# Side-chain edits at the interface of a minibinder and a GNAT acetyltransferase

The starting design is a 90-residue helical minibinder that rests two of its helices against its target, a GNAT superfamily N-acetyltransferase from Alphaproteobacteria. All structures and binding effects described here are computed, not measured.

Target sequence: MPYLIRTPAVEELPALSALCFRSKAVWGYDNDFMEACRRELSFDPLELRSTSIVVAEEHGRIVGVAQVKVIGKEADLLKLFVEPTALRCGVGRALFLWACGRAASVGADELVIEGDPDAAPFYRRMGAEDCGFVPSGSIDGRLLPKLVKDLRGP

Starting binder: AVDEDDLEKLLEEYDEAFIKLFNKLVQMFDEDEDDEEDDEAAFAAGGGGGDDFDEEETDELLNWLLYKIQESEEMRELAEWLMKAREKAA

Predicted complex (target, then binder):
């Protein structure tokens, strides 16, 4: 396996925010759109204690980041971003599996994804099912697909 | 009553233990695929690429991971301590 999952240091958070920005920018959004999303693509240091955040590291370089928050029986996948140059290395799958496993291990029944429409095909291939739409927190009038991954075994 | 700092320390300890187990299990899964080259030769030629997964394979891997995590005595012990701490905090 070419990468390792680990927790980030607080000093790494600005670089992770930049990674999220680069990853989302792959889809060709204009500058005004990307600036409107900057807050959702950033990490607050307090989130290291209130959510679970991991990075994927390959040869000493961070190539992906995921963030999950569990409240009771429900987990929210808050971030999952992969460095554009690493998209063919299975990093996104590994981070998604980590998020599912971590959430289930503490009692969550579902992982909820309110994701970028361009990323929805990835989540569908990971076995998440479409479950309607929700308003974007960053762009007035925009709807995001809501997908749900069932964490209960058969 | 369990204070907020004690609960946070248990959660951090749980997260660290989970990450170590997760990394180990994923490495074991990769090693098994290498050892079973003949059984997966045709699919391995296509499956060696980047995001080479499908829904059924991913579900099987997730179920296997959850099963192995539940088998872990360390994770069960940490989960019991975490549940007891959350009961006192509630």
């Amino acid at each position: 396996m070419p990468y390792l999952i680990r927790t980030p240091a607080v000093e790494e958070l600005p670089a992770l925010s930049a990674l999220c920005f680069r990853s989302k920018a792959v889809w060709g959004y204009d500058n005004d759109f990307m600036e409107a999303c900057r807050r959702e693509l950033s990490f607050d240091p307090l989130e290291l204690r209130s959510t679970s955040i991991v990075v994927a590291e390959e040869h000493g370089r961070i190539v992906g980041v995921a963030q999950v928050k569990v409240i009771g029986k429900e987990a929210d996948l808050l971030k999952l971003f992969v460095e554009p140059t690493a998209l063919r290395c299975g990093v996104g799958r590994a981070l998604f599996l980590w998020a599912c496993g971590r959430a289930a291990s503490v009692g969550a029944d579902e992982l909820v994804i309110e994701g970028d429409p361009d990323a929805a095909p990835f989540y569908r291939r990971m076995g998440a099912e479409d479950c309607g739409f929700v308003p974007s927190g960053s762009i007035d009038g925009r709807l995001l697909p809501k997908l749900v991954k069932d964490l209960r075994g058969p | 009553a369990v204070d907020e700092d004690d609960l946070e320390k248990l959660l951090e300890e749980y997260d660290e233990a989970f990450i170590k187990l997760f990394n180990k299990l994923v490495q074991m899964f990769d090693e098994d695929e290498d050892d079973e080259e003949d059984d997966e030769a045709a699919f391995a030629a296509g499956g060696g690429g980047g995001d080479d997964f499908d829904e059924e394979e991913t579900d099987e891997l997730l179920n296997w991971l959850l099963y192995k995590i539940q088998e872990s005595e360390e994770m069960r012990e940490l989960a019991e301590w975490l549940m007891k701490a959350r009961e006192k905090a509630a």

The binder's first helix lays Y14, F18 and F22 along the target helix that carries L97, W98, R102 and S105, while I19 and N23 meet the target's N-terminal strand. Its second helix places L61 and L62 against target L97 and runs past R125, M126 and K149. Each design is built from, and compared with, the best one so far, called the reference.

## 1. Design with L62I

With L62I introduced, the predicted affinity falls sharply. The binder's L62 packs against target L97 and C100, whereas the variant cannot be placed reliably. Isoleucine is equally hydrophobic but branches nearer the backbone, so shape and reach probably matter here.

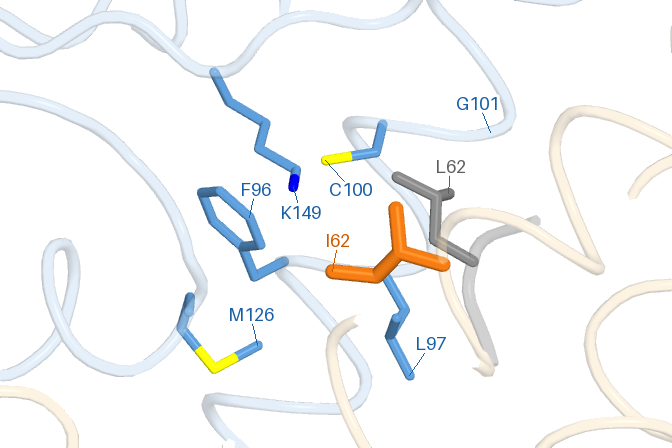
L62I beside target L97, C100 and M126, with the old side chain gray, the new one orange and target residues blue. The close-ups each come from a single predicted structure, whose polar contacts are dashed; the text counts only contacts that most of the models share.

## 2. Design with D30E, D51L and D59L

D30E, D51L and D59L together should come out far behind the reference. In the reference, these aspartates respectively touch target M1, hydrogen-bond to R125 through the backbone and form a salt bridge with K149. Leucine cannot keep that bridge, but with no dependable model of the complex, no single edit can be blamed.

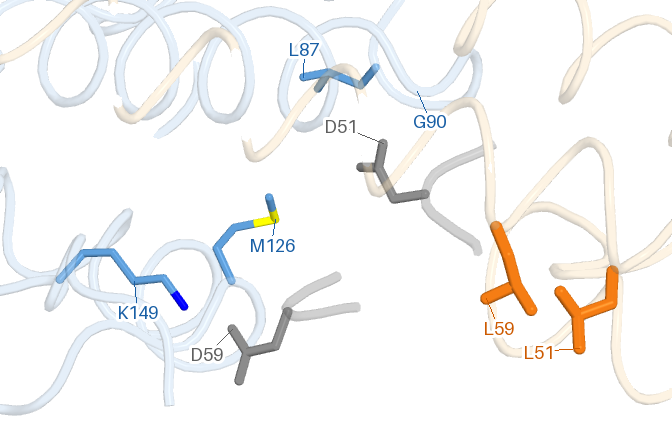
D51L and D59L overlaid on the reference pose, with target L87, G90, M126 and K149.

## 3. Design with F22I

F22I yields a much looser binder in the prediction. The binder's F22 lies against target I5, L97 and W98, bridging a strand and a helix. Isoleucine probably cannot span this hydrophobic patch, and no settled binding mode emerges.

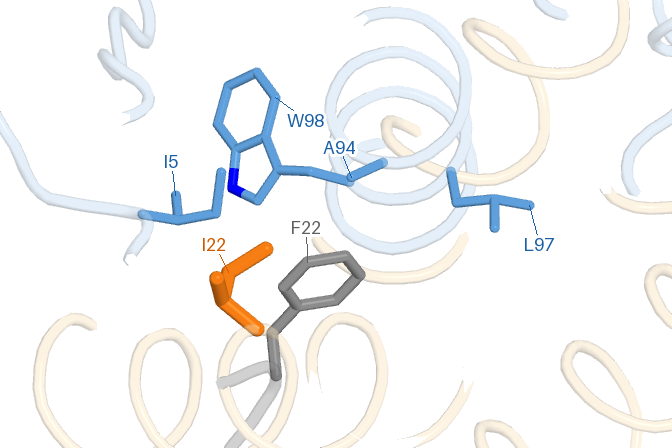
F22I overlaid on the reference pose, with target I5, A94, L97 and W98.

## 4. Design with D30P

With D30P in place, the binder is expected to bind about as well as the reference. This loop position loses its contact with target M1, and the binder shifts. Its D51 gives up the hydrogen bond to target R125, while its E55 gains one and its E57 pairs with target R93. These changes may cancel, and the reference stays.

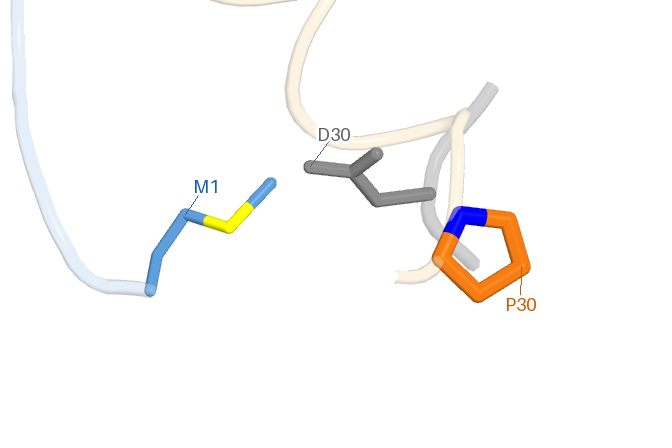
D30P and target M1.

## 5. Design with V26E

Were the binder to take on V26E, the predicted result would be a large loss of binding. V26, late in the first helix, packs against target M1. A charged carboxylate probably suits this nonpolar contact poorly, although the variant's placement is too uncertain to confirm that.

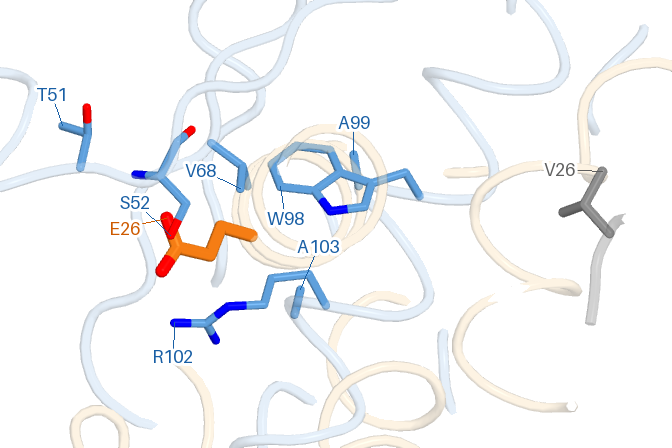
V26E overlaid on the reference pose, with target residues including T51, S52, W98 and R102.

## 6. Design with L11K and D59N

The variant carrying L11K and D59N, modelled with the target, appears to be a stronger binder. Whereas L11 makes no lasting contact, K11 packs against target R49 and hydrogen-bonds to the backbone of L48 and T51, as suits a long donor side chain. N59 loses the salt bridge to target K149, while the binder's E55 gains one with R125. The lysine is a plausible but untested explanation, and both edits enter the reference.

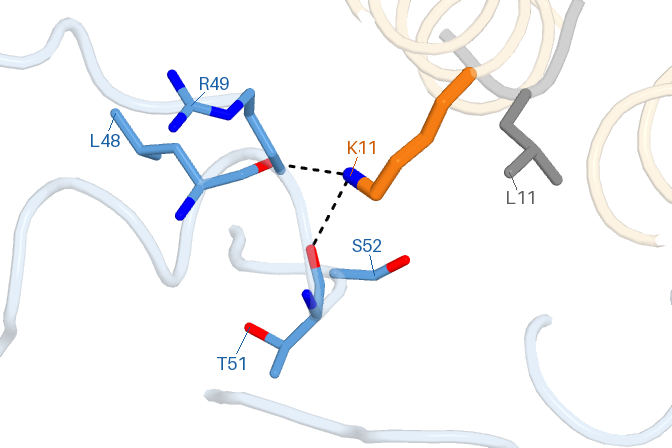
L11K with target L48, R49, T51 and S52.

## 7. Design with V26M

With V26M introduced, the computed affinity rises. Methionine keeps valine's contact with target M1 and also reaches L97. Together with V26E, this suggests that the position rewards length when the side chain stays nonpolar. The edit is kept, although the binder's Y14 and F53 lose hydrogen bonds to target S105 and R125, respectively.

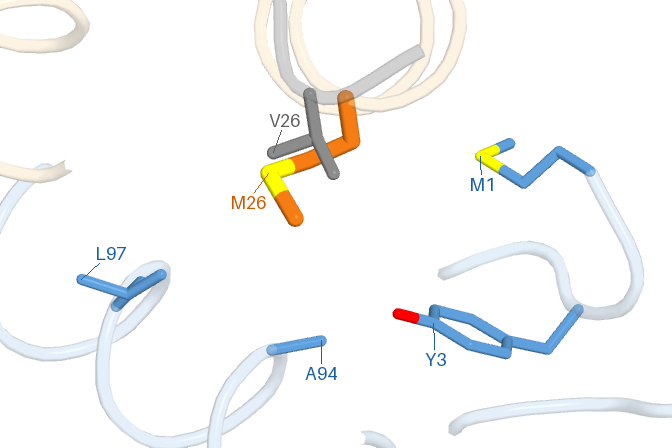
V26M with target M1, Y3, A94 and L97.

## 8. Design with E16R, F22I and D54P

The combination of E16R, F22I and D54P is expected to finish far behind the reference. It gives no trustworthy complex. The edits replace a hydrogen-bond partner of target T7, remove the ring against I5, L97 and W98, and put proline into the second helix. Since F22I was very costly alone, little follows about the other two.

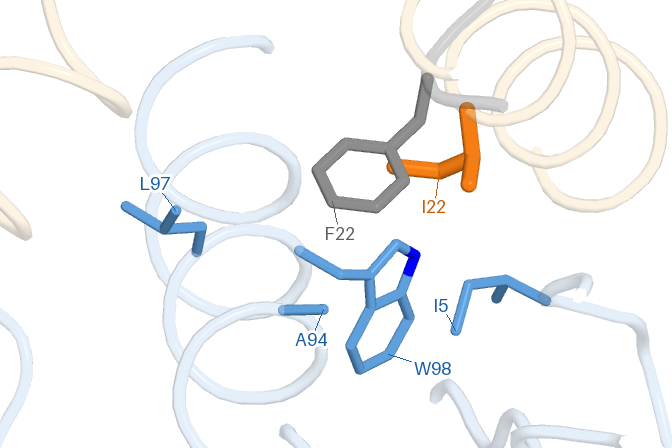
F22I overlaid on the reference pose, with target I5, A94, L97 and W98.

## 9. Design with D54H

D54H yields a binder predicted to be roughly equivalent to the reference. Histidine, like aspartate, only grazes target R125, which may be why the exchange matters little. Elsewhere, binder A45 meets target W27 and binder E16 loses its hydrogen bond to T7. The edit is not retained.

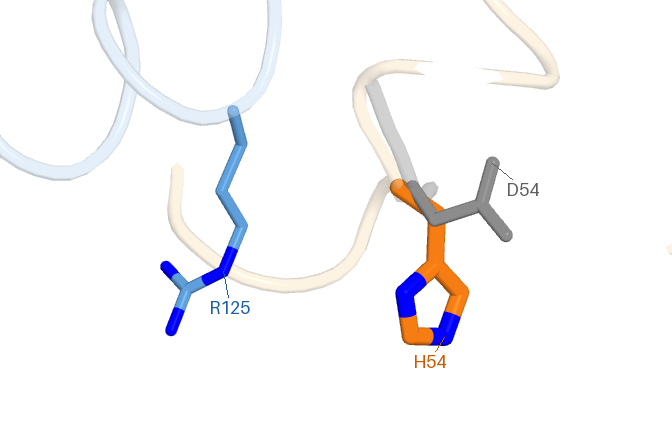
D54H and target R125.

## 10. Design with N23Y, D51Q and N63A

With N23Y, D51Q and N63A in place, the binder is expected to bind far worse. In the reference, N23 hydrogen-bonds to the backbone of target I5, D51 to R125 through its own backbone, and N63 touches P154. Tyrosine may be too bulky against the strand, but the variant's position is unresolved and the edits cannot be separated.

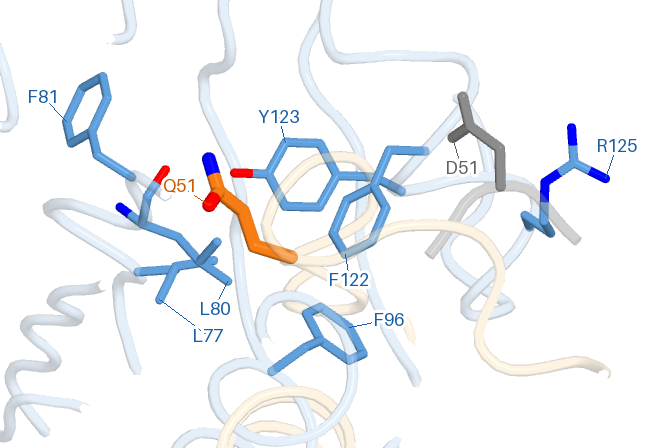
D51Q overlaid on the reference pose, with target residues including F96, F122, Y123 and R125.

## 11. Design with L62Y

Were the binder to adopt L62Y, the result would be an improvement in predicted binding. Tyrosine preserves leucine's packing on target L97 and C100, extends to L151 and hydrogen-bonds to that residue's backbone. Unlike isoleucine, it seems to have the reach to use the whole site. Y62 joins the reference.

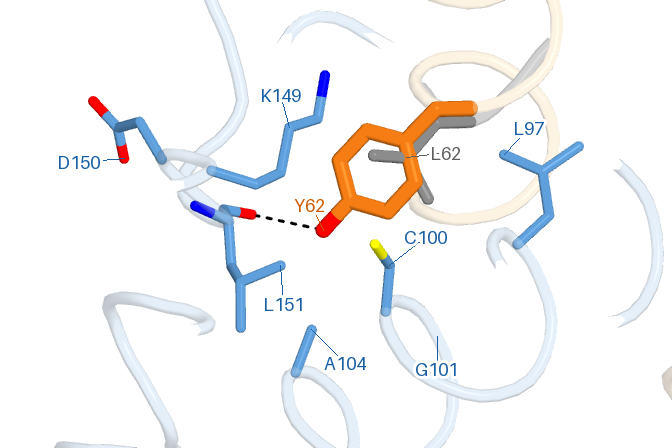
L62Y with target residues including L97, C100 and L151.

## 12. Design with Y14W, N23G and D30K

The variant with Y14W, N23G and D30K appears in the model to be a much weaker binder. Tryptophan lacks the hydroxyl with which Y14 can bond to target S105, glycine removes the side chain against L4 and I5, and lysine reverses the charge beside M1. No convincing arrangement emerges, and any of these changes could contribute.

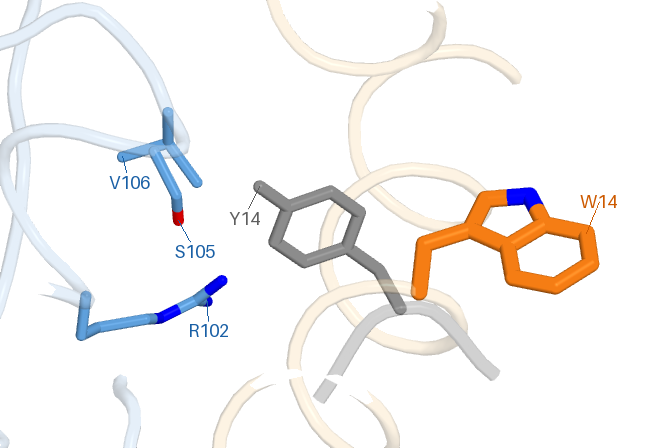
Y14W with target R102, S105 and V106.

## 13. Design with L65D

With L65D introduced, the predicted affinity drops steeply. Aspartate still touches target L97, as leucine does, but the binder shifts, its F53 leaving target R93 and its E55 leaving R125 and G127. Pressing a charge against a hydrophobic side chain is the likely cost.

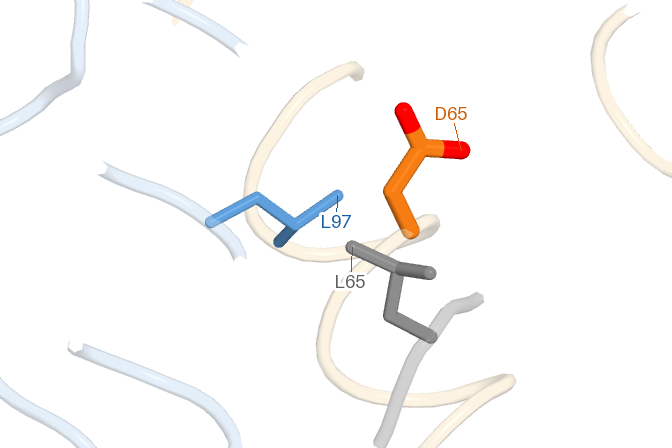
L65D and target L97, with the earlier binder overlaid on the new pose.

## 14. Design with N23D, F53Y and E55L

N23D, F53Y and E55L together should rank far below the reference in predicted binding. N23D removes the amide donor facing the backbone of target I5, F53Y adds a hydroxyl near G90 and R93, and E55L removes an acid beside R125. The variant docks too uncertainly to apportion the loss.

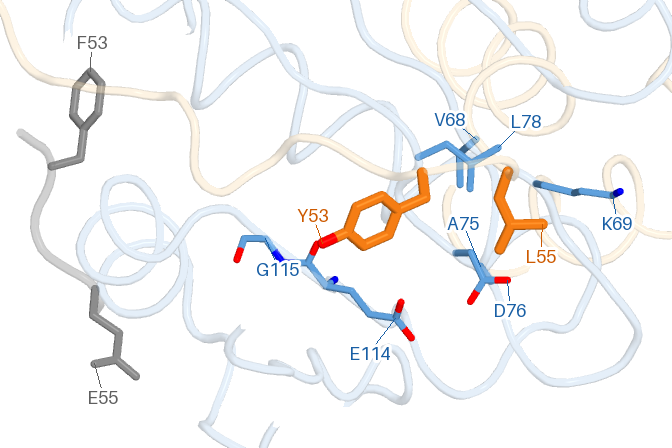
E55L and F53Y overlaid on the reference pose, with target residues including V68, K69, D76 and E114.

## 15. Design with D30F, D54E and A79L

D30F, D54E and A79L yield a tighter binder in the prediction. The longer E54 forms a salt bridge with target R125, which aspartate and histidine only graze, and packs on M126. In the third helix, L79 reaches target V106, whereas alanine only brushes S105. F30 has little contact with the target. All three edits are kept, though their separate contributions are unknown.

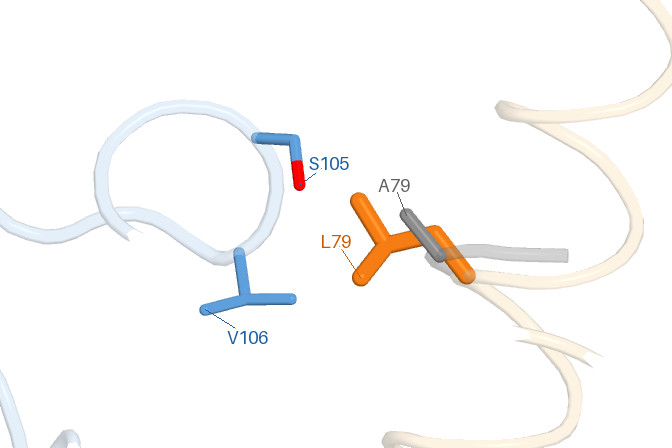
A79L with target S105 and V106.

## 16. Design with K9E, T58M and N63R

With K9E, T58M and N63R in place, the binder is expected to bind worse. Position 9 stays clear of the target, and R63 touches P154 as asparagine does. M58 keeps target L97 and M126 but trades R93 for F96, while the binder's I19 and M26 lose T7 and A94. The contacts do not clearly explain the decline.

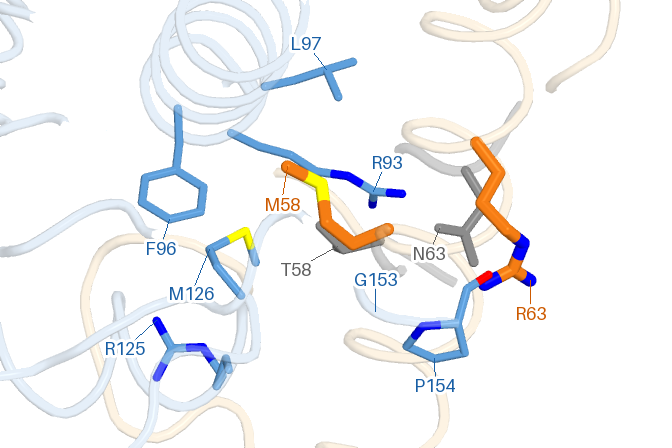
T58M and N63R with target residues including R93, F96, L97, M126 and P154.

## What the target wants from a binder

Design 15 is the best overall, carrying L11K, V26M, D30F, D54E, D59N, L62Y and A79L. Its interface is modelled with confidence, and it is predicted to bind far better than the starting design.

Final binder: AVDEDDLEKLKEEYDEAFIKLFNKLMQMFFEDEDDEEDDEAAFAAGGGGGDDFEEEETNELYNWLLYKIQESEEMRELLEWLMKAREKAA

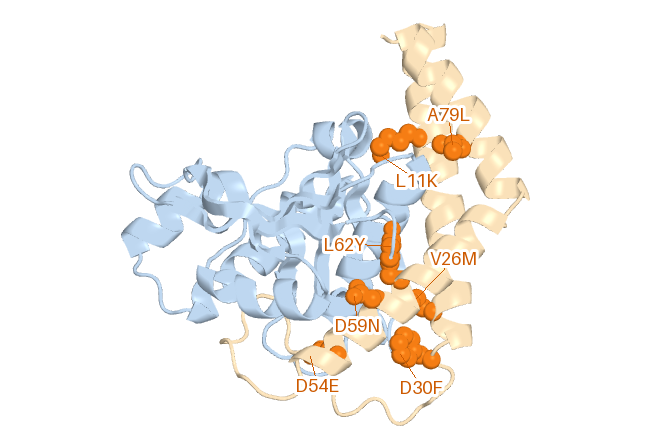
The final complex, with the target pale blue, the binder pale orange and side chains changed from the start as orange spheres.

The predictions favor hydrophobic coverage of the target surface around L97: an aromatic ring at binder position 22, methionine at 26, leucine at 65, and at 62 a tyrosine that also bonds to the backbone of target L151. Binder F18, I19 and L61 extend this surface but are never varied.

Around that core, the predictions favor polar side chains long enough to reach their partners, with binder K11 at the backbone of target L48 and T51 and binder E54 at target R125. These, like L79 against target V106, come from combined edits. Binder N23 and Y14 appear worth keeping for their hydrogen bonds to target I5 and S105, though neither is replaced alone. Loop position 30 seems comparatively permissive. The clearest things to avoid are acidic residues at binder positions 26 and 65 and isoleucine at 22 or 62.